# A nanobody on the helical surface of Cardinium RelA

## The covered surface

The surface that this binder covers lies on RelA, the bifunctional (p)ppGpp synthase/hydrolase from Cardinium, a bacterial enzyme that makes and breaks down the alarm signal (p)ppGpp. It is mostly helical and chemically mixed: greasy side chains lie among charged and polar ones, and the patch runs on to the last residue of the chain shown. The binder is a nanobody, a single antibody domain that meets its target mainly through three loops, CDR1, CDR2 and CDR3.

Target, RelA (possibly one domain of the full protein): MCYQYRDIRVVQVKLADRLHNMRTLSARKPADQQRIAKETLTFYIPWGKSHKAPPQWLAEMQRICEGIIVKQL

Starting binder: EVQLQASGGGLVQAGGSLRLSCAASRSLLDFLAMGWYRQAPGKQRELVASILKFGRKHYPDSVKGRFAISRDNAENTVYLQMNSLKPEDTAVYYCNTLDLKDRNFWGQGTQVTVSS

In silico complex, binder last:
Amino acid sequence: MCYQYRDIRVVQVKLADRLHNMRTLSARKPADQQRIAKETLTFYIPWGKSHKAPPQWLAEMQRICEGIIVKQL
Amino acid sequence: EVQLQASGGGLVQAGGSLRLSCAASRSLLDFLAMGWYRQAPGKQRELVASILKFGRKHYPDSVKGRFAISRDNAENTVYLQMNSLKPEDTAVYYCNTLDLKDRNFWGQGTQVTVSS
């Protein structure tokens, strides 16, 4: 059964879990950090915005991702 | 394949300004990051400005406060405004993009020469 992404509680739980894992992302291999950062920037942040996730969570996720991308440059 | 066309270089006196342009053959929305690098003779190429997908900008201390990167998504163009130029800014400047598949694309260089 496909789960429902339109329920704001489901979206918030998934985003909170993602953010928790991202706070420890520096312990992973650089390639994993880059993959997770790209997925977060291209899917999770837009998805959270469209489902009214807490803006401060999205801002923290974006800051973490941008730090990883800058180091890749 | 992405084509990047850099322009706007030239000769300028110290303290002057230049604006570099980099036109892309593809939508800028396709990139994770875009940036400007420079390389002086006998030196390694160095990043002097970058702009990330959501607009965050980065500058090394050597140019911070003097250089400003910007973009125009409708024109698929990235700019580098260079103010308060110094002789040590003399270099060939290159634009670069990083796409979603970790591929880097480089433009041809444009020469910037700053005279005292």

Residues are numbered sequentially along each chain shown, not by an antibody scheme. Structures and outcomes alike are computed: they express how good an interface is predicted to be, and no experiment stands behind them.

On the target, the helices contribute Q34, R35, K38, L41, T42, I45, Q62, E66, I69, V70 and Q72, and L73 ends the chain. In the starting model, CDR1 places the binder's L32 against the target's K38 and its A33 against L73. In CDR2, L52 lies on E66 and V70, F54 reaches L41, I45 and Q62, and R56 forms a salt bridge with E66. In CDR3, L98 covers Q72 and L73, while D102 pairs with K38 and hydrogen-bonds to Q72.

Each step below is compared with the running best, which at first is the starting binder.

## CDR3 at the chain end and CDR2 along E66

It is L98→W that is being evaluated first, and the resulting binder is predicted to be looser on the target than the running best. Position 98 sits in CDR3, where leucine rests against the target's Q72 and L73. With tryptophan, the model does not settle on a reliable placement, so no new contacts can be read. Tryptophan is much bulkier than leucine, and the likely problem is that this site has no room for it. The starting binder carries forward.

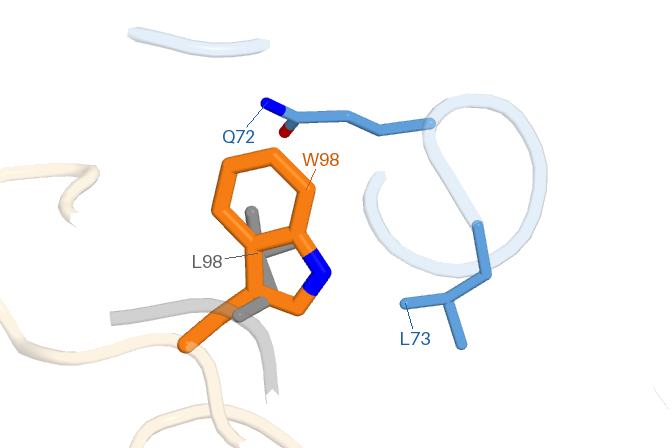
Close-up of L98→W, with the old side chain in gray, the new one in orange and the target's Q72 and L73 in blue. Here and below, any dashes link polar atoms that lie close in one sampled model; the text goes by what most predictions agree on, which may be fewer bonds.

In the next step the binder carries R56→K, and it is predicted to associate with the target as readily as the running best. R56 belongs to CDR2 and lies along the target's E66, making a salt bridge there. The lysine variant has no dependable modelled placement, so its contacts remain unknown. Lysine does keep the positive charge, which may be why little changes. With no gain, arginine stays.

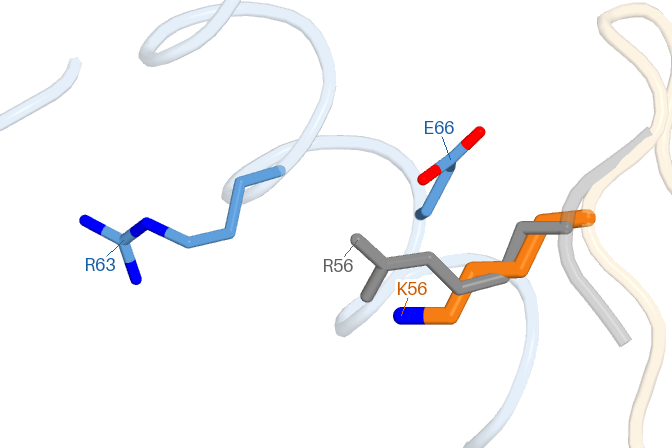
Close-up of R56→K, showing the target's R63 and E66.

With the running best as the baseline, L52→D + F54→Y is predicted to lower affinity for the target. Both positions are in CDR2. Before the change, L52 touches E66 and V70, and F54 covers L41, I45 and Q62. Afterwards the binder's position is too uncertain to say what replaces those contacts. One plausible cost is the aspartate, which puts a negative charge where leucine had been lying against the negatively charged E66. The mutations were made together, however, so the loss cannot be assigned to either one. Both are dropped.

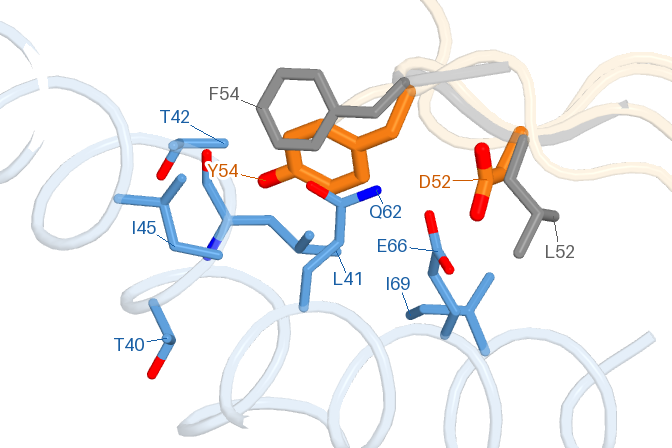
Close-up of L52→D + F54→Y, with the variant laid onto the earlier design's pose and the target's L41, I45, Q62, E66 and I69 among the residues drawn.

Per the model, binding after R56→A, relative to the running best, moves downward. This is the CDR2 position that the lysine mutation tested. Alanine has neither the charge needed for the salt bridge with the target's E66 nor the length to lie along it. The variant's pose is unreliable, so the loss of contact is inferred rather than seen. Set beside the lysine result, it suggests that E66 needs a side chain that can engage it. Arginine remains.

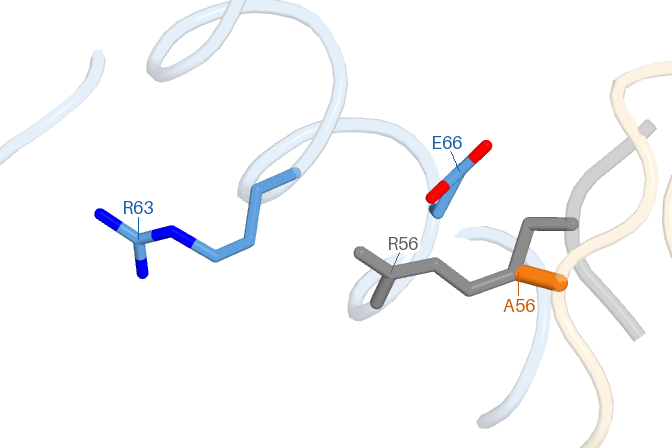
Close-up of R56→A, showing the target's R63 and E66.

## The K38 side and the greasy stretch under CDR2

Variant D102→N is predicted to behave as a binder equivalent to the running best. D102 is a CDR3 residue with two links to the target: a salt bridge with K38 and a hydrogen bond to Q72. Asparagine is similar in size but uncharged. In the model it keeps the bond to Q72 and gives up the salt bridge. That this costs nothing noticeable suggests the charge pair adds little overall. The running best keeps its aspartate.

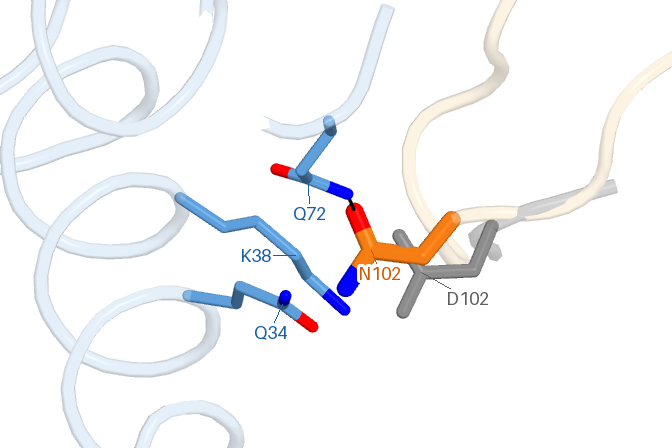
Close-up of D102→N, showing the target's Q34, K38 and Q72.

It is L52→M + F54→L that is being evaluated next, and the resulting binder is predicted to be tighter on the target than the running best. These are the two CDR2 positions changed together earlier, this time with greasy side chains at both. M52 keeps the contacts of L52 with E66 and V70 and adds I69. L54 still touches L41, I45 and Q62, as the larger phenylalanine did. In CDR3, N96 gains contact with the target's L73 while L98 loses it. Methionine's long, flexible, greasy chain suits the added contact with I69, but the pair was tested only together and the gain belongs to both. This double mutant becomes the running best.

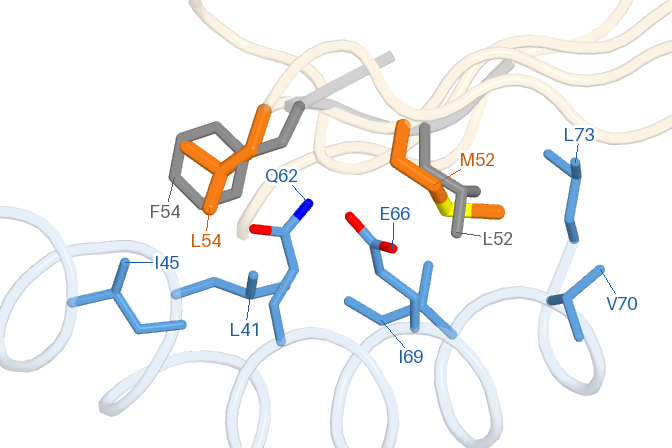
Close-up of L52→M + F54→L, with the target's L41, I45, Q62, E66, I69 and V70 among the residues drawn.

Built on that design, the binder carrying D102→L is predicted to associate with the target more readily than the running best. Leucine cannot make the salt bridge with K38 or the hydrogen bond to Q72 that aspartate made from this CDR3 position. Instead it lies against the target's Q34. Nearby, L98 gains contact with I69, while the hydrogen bond from the backbone of L100 to K38 disappears. Since asparagine had already shown the charge to be dispensable, a reasonable inference is that greasy contact is worth more here than the polar links. D102→L is carried forward.

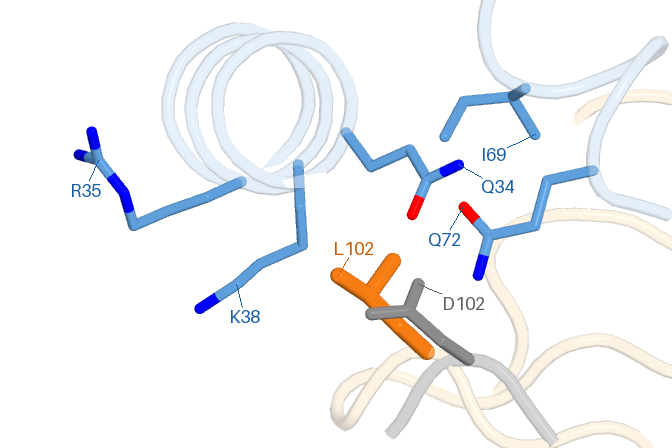
Close-up of D102→L, showing the target's Q34, R35, K38, I69 and Q72.

## Around L73, E66 and I69

With the running best as the baseline, N96→W is predicted to lower affinity for the target, and by a large margin. N96 is in CDR3, where it touches L73 at the end of the target chain. No trustworthy placement emerges for the tryptophan variant, so its contacts cannot be compared. Tryptophan is greasy, as L73 is, but far larger than asparagine, and crowding is the likelier explanation. Asparagine stays.

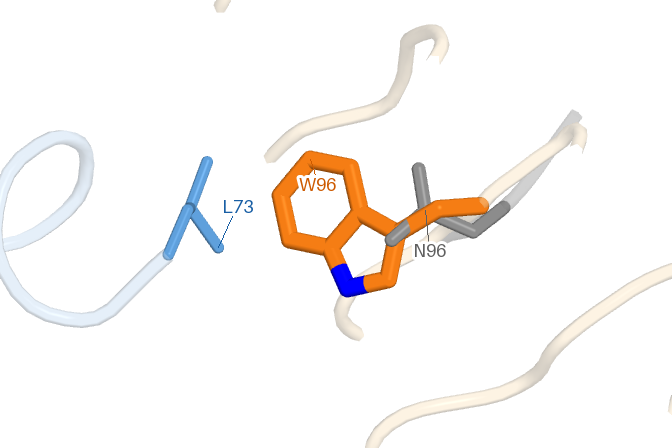
Close-up of N96→W, showing the target's L73.

Per the model, binding after R56→V, relative to the running best, moves sharply downward. In the current design, R56 still lies against the target's E66, although the salt bridge is no longer seen. The model cannot place the valine variant dependably. Valine can neither pair with a charge nor form a side-chain hydrogen bond, so it probably leaves E66 unsatisfied, as alanine may have done. The running best is unchanged.

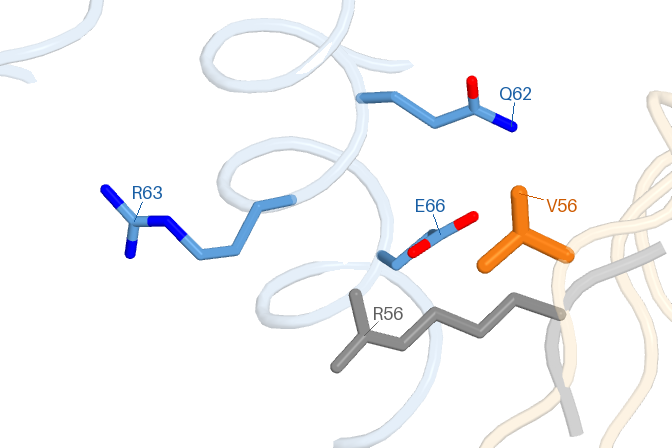
Close-up of R56→V, showing the target's Q62, R63 and E66.

Variant L98→F is predicted to behave as a badly compromised binder. This CDR3 leucine now touches the target's I69 and Q72. The phenylalanine version yields no pose firm enough to interpret. Like tryptophan at the same position, phenylalanine brings a bulky, rigid ring, and both results fit a site that accepts leucine's more compact shape. Leucine is retained.

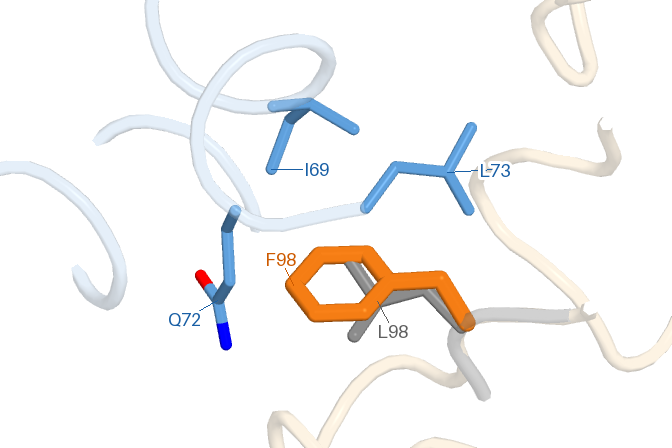
Close-up of L98→F, with the variant laid onto the earlier design's pose and the target's I69, Q72 and L73 drawn.

## CDR1 beside K38 and CDR2 over the greasy patch

It is L32→T that is being evaluated here, and the resulting binder is predicted to be far looser on the target than the running best. L32 is the CDR1 residue that rests on K38 and I69 of the target. Where threonine would sit is unclear, because the modelled complex is not reliable. Threonine is smaller and more polar than leucine, so a loss of greasy contact is the natural inference. The mutation is not kept.

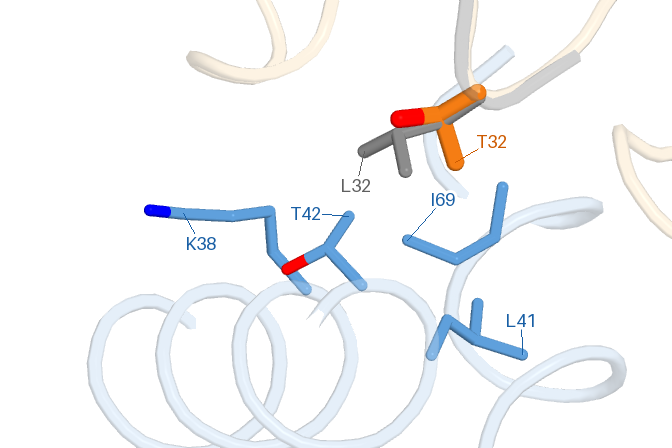
Close-up of L32→T, with the variant laid onto the earlier design's pose and the target's K38, L41, T42 and I69 drawn.

The binder carrying L54→W + L100→Q is predicted to associate with the target far less readily than the running best. In CDR2, L54 had covered L41, I45 and Q62; W54 holds on to L41 alone. In CDR3, L100 had only grazed K38 and T42, and Q100 forms a hydrogen bond from its backbone to K38. CDR1 suffers too, as L32 loses its contact with K38. Tryptophan's bulk may be what costs the CDR2 contacts, but the two mutations were not separated, so neither can be blamed alone. Both are discarded.

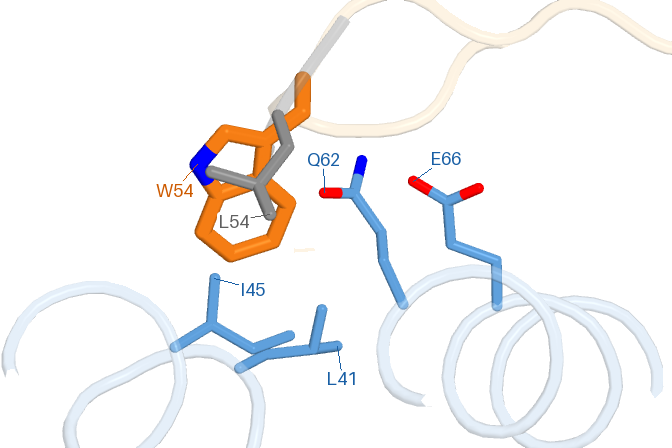
Close-up of L54→W, showing the target's L41, I45, Q62 and E66.

With the running best as the baseline, S50→T is predicted to keep affinity for the target level. S50 lies in CDR2 and comes only lightly near V70 and L73. Threonine, slightly larger, makes a firmer contact with L73, but M52 loses its contact with I69. One contact gained against one lost would fit the flat result. Serine stays in the running best.

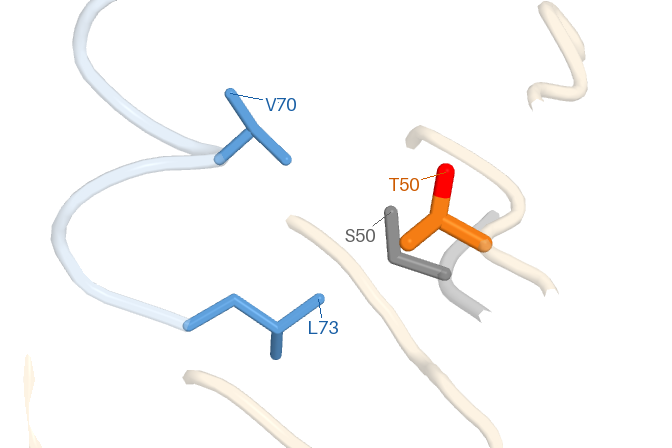
Close-up of S50→T, showing the target's V70 and L73.

## The polar edge of CDR2 and CDR3

Per the model, binding after R56→T, relative to the running best, moves upward. The CDR2 arginine had been touching E66 without a salt bridge. Threonine keeps that contact and adds hydrogen bonds to both Q62 and E66 of the target. It is close to valine in size but carries a hydroxyl group, and that polar group is the likely reason the two part ways so clearly. T56 replaces arginine in the running best.

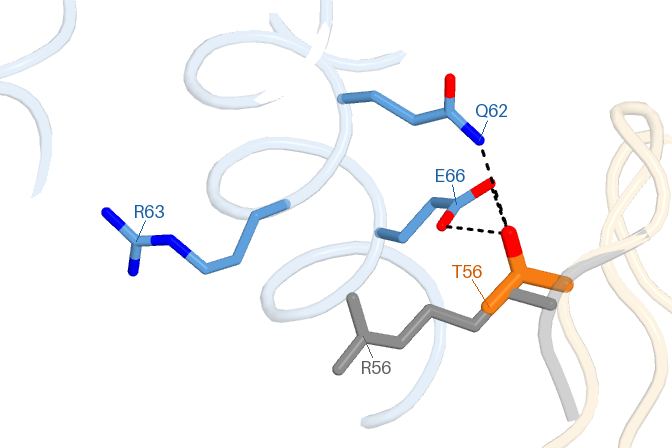
Close-up of R56→T, showing the target's Q62, R63 and E66.

Variant H58→N + N104→R is predicted to behave as a binder equivalent to the running best. H58, in CDR2, has no lasting contact with the target, and neither does the asparagine that replaces it. N104, in CDR3, lies loosely near Q72 and L73; arginine there uses its side chain to hydrogen-bond to the backbone of Q72. That new bond brings no visible benefit, perhaps because it lies at a position that matters little. Neither mutation is adopted.

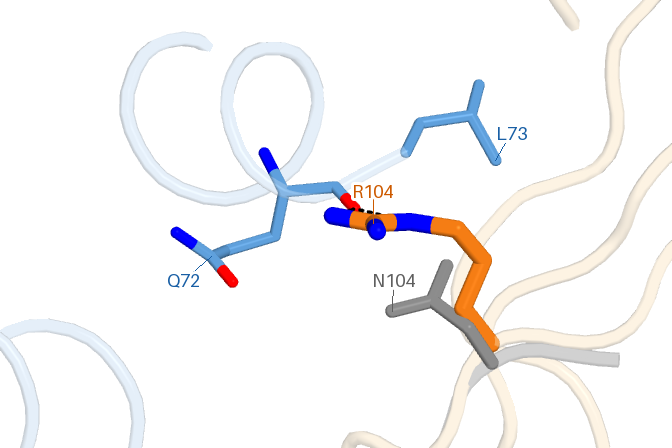
Close-up of N104→R from the double mutant, showing the target's Q72 and L73.

It is N104→R alone that is being evaluated now, and the resulting binder is predicted to be as tight on the target as the running best. The arginine again hydrogen-bonds through its side chain to the backbone of Q72, and here it also lies against L73. Even with both contacts the prediction stays level, and the contacts themselves do not show why. Asparagine remains at 104.

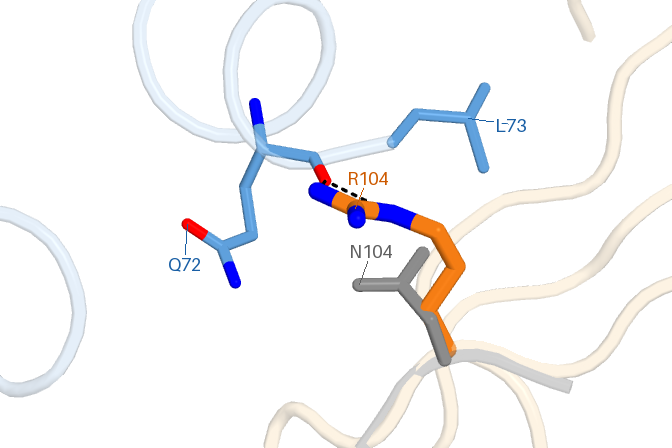
Close-up of N104→R, showing the target's Q72 and L73.

The binder carrying H58→N alone is predicted to associate with the target as readily as the running best. Neither histidine nor asparagine makes a lasting contact with the target from this CDR2 position. The one recorded shift is elsewhere in the loop, where L54 picks up contact with the target's L41. A side chain that stays clear of the interface would be expected to matter little. Histidine is kept.

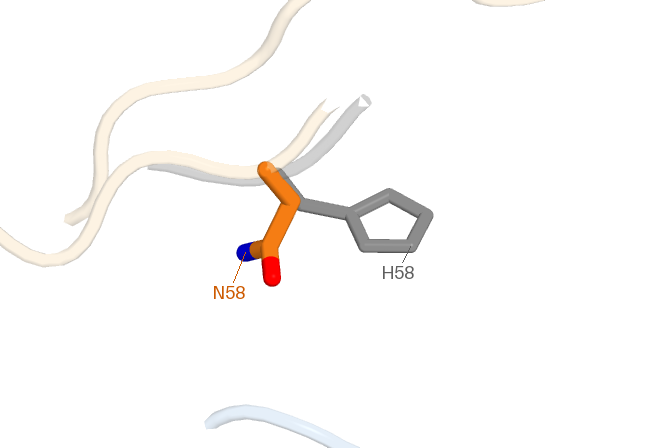
Close-up of H58→N, with no target residue close enough to be drawn.

## Beneath CDR1 and beside K38

With the running best as the baseline, M34→I + L100→W is predicted to lower affinity for the target by a large margin. M34, in CDR1, only brushes L73, and I34 does the same. L100, in CDR3, sits loosely by K38 and T42; W100 stays near K38 but loses T42. Such small differences do not account for so large a drop. Tryptophan's bulk is a possible cause, but the paired test cannot confirm it. The running best stands.

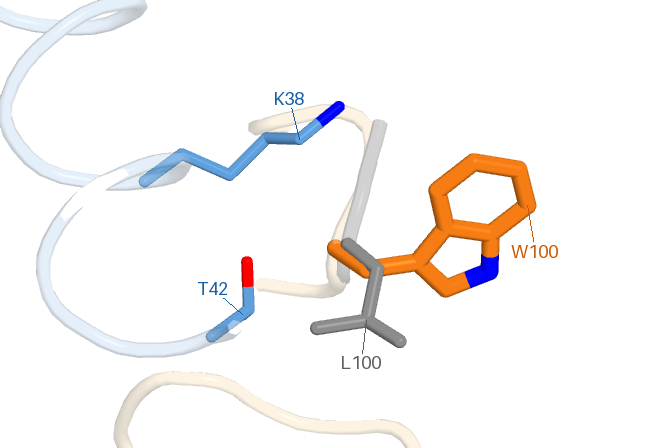
Close-up of L100→W, showing the target's K38 and T42.

The overall best is therefore the design reached with R56→T. It differs from the starting binder by L52→M, F54→L, R56→T and D102→L, and it is predicted to bind far better, though the model has only moderate confidence in its interface.

Final binder: EVQLQASGGGLVQAGGSLRLSCAASRSLLDFLAMGWYRQAPGKQRELVASIMKLGTKHYPDSVKGRFAISRDNAENTVYLQMNSLKPEDTAVYYCNTLDLKLRNFWGQGTQVTVSS

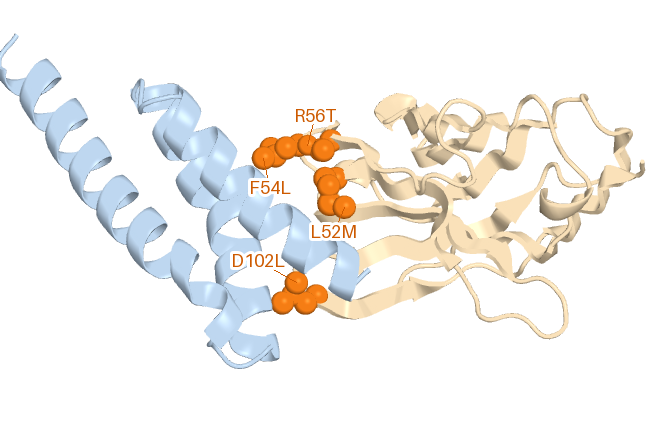
The whole final complex, with the target in pale blue, the binder in pale orange and the side chains that differ from the start as orange spheres.

## What this target wants from a binder

The predictions favor a binder that lays compact or flexible greasy side chains over the helices and keeps a small polar group beside E66. In CDR2, M52 covers E66, I69 and V70, while L54 rests on I45 and Q62. The two arrived together, so their separate value is unknown. The aspartate and tyrosine pair did worse at these positions, which argues against that combination without showing which member hurts.

Position 56 gives the clearest lesson, because it was tested alone each time. Threonine, which hydrogen-bonds to Q62 and E66, is favored. Lysine merely matched arginine, and alanine and valine, which can do neither polar job, lost ground. What to avoid here is a side chain with nothing to offer E66.

In CDR3, leucine is favored at 98, against I69 and Q72, and both aromatic replacements fared worse. Leucine at 102 is also favored, over Q34 and K38; the original salt bridge with K38 proved dispensable. N96 meets L73 and should not become tryptophan. Position 100 is less certain: glutamine and tryptophan each appeared only in losing pairs, so leaving leucine there is the cautious choice.

In CDR1, L32 should stay greasy against K38 and I69, since threonine is predicted to cost a great deal. A33 touches L73, and the framework residue Y37 both touches it and hydrogen-bonds to its backbone; neither was varied, so their importance is untested. Positions 50, 58 and 104 tolerated the changes tried without any predicted gain, and an added hydrogen bond at 104 did not help. On this surface, then, the predictions reward the fit of a few central side chains more than extra contacts at the edge.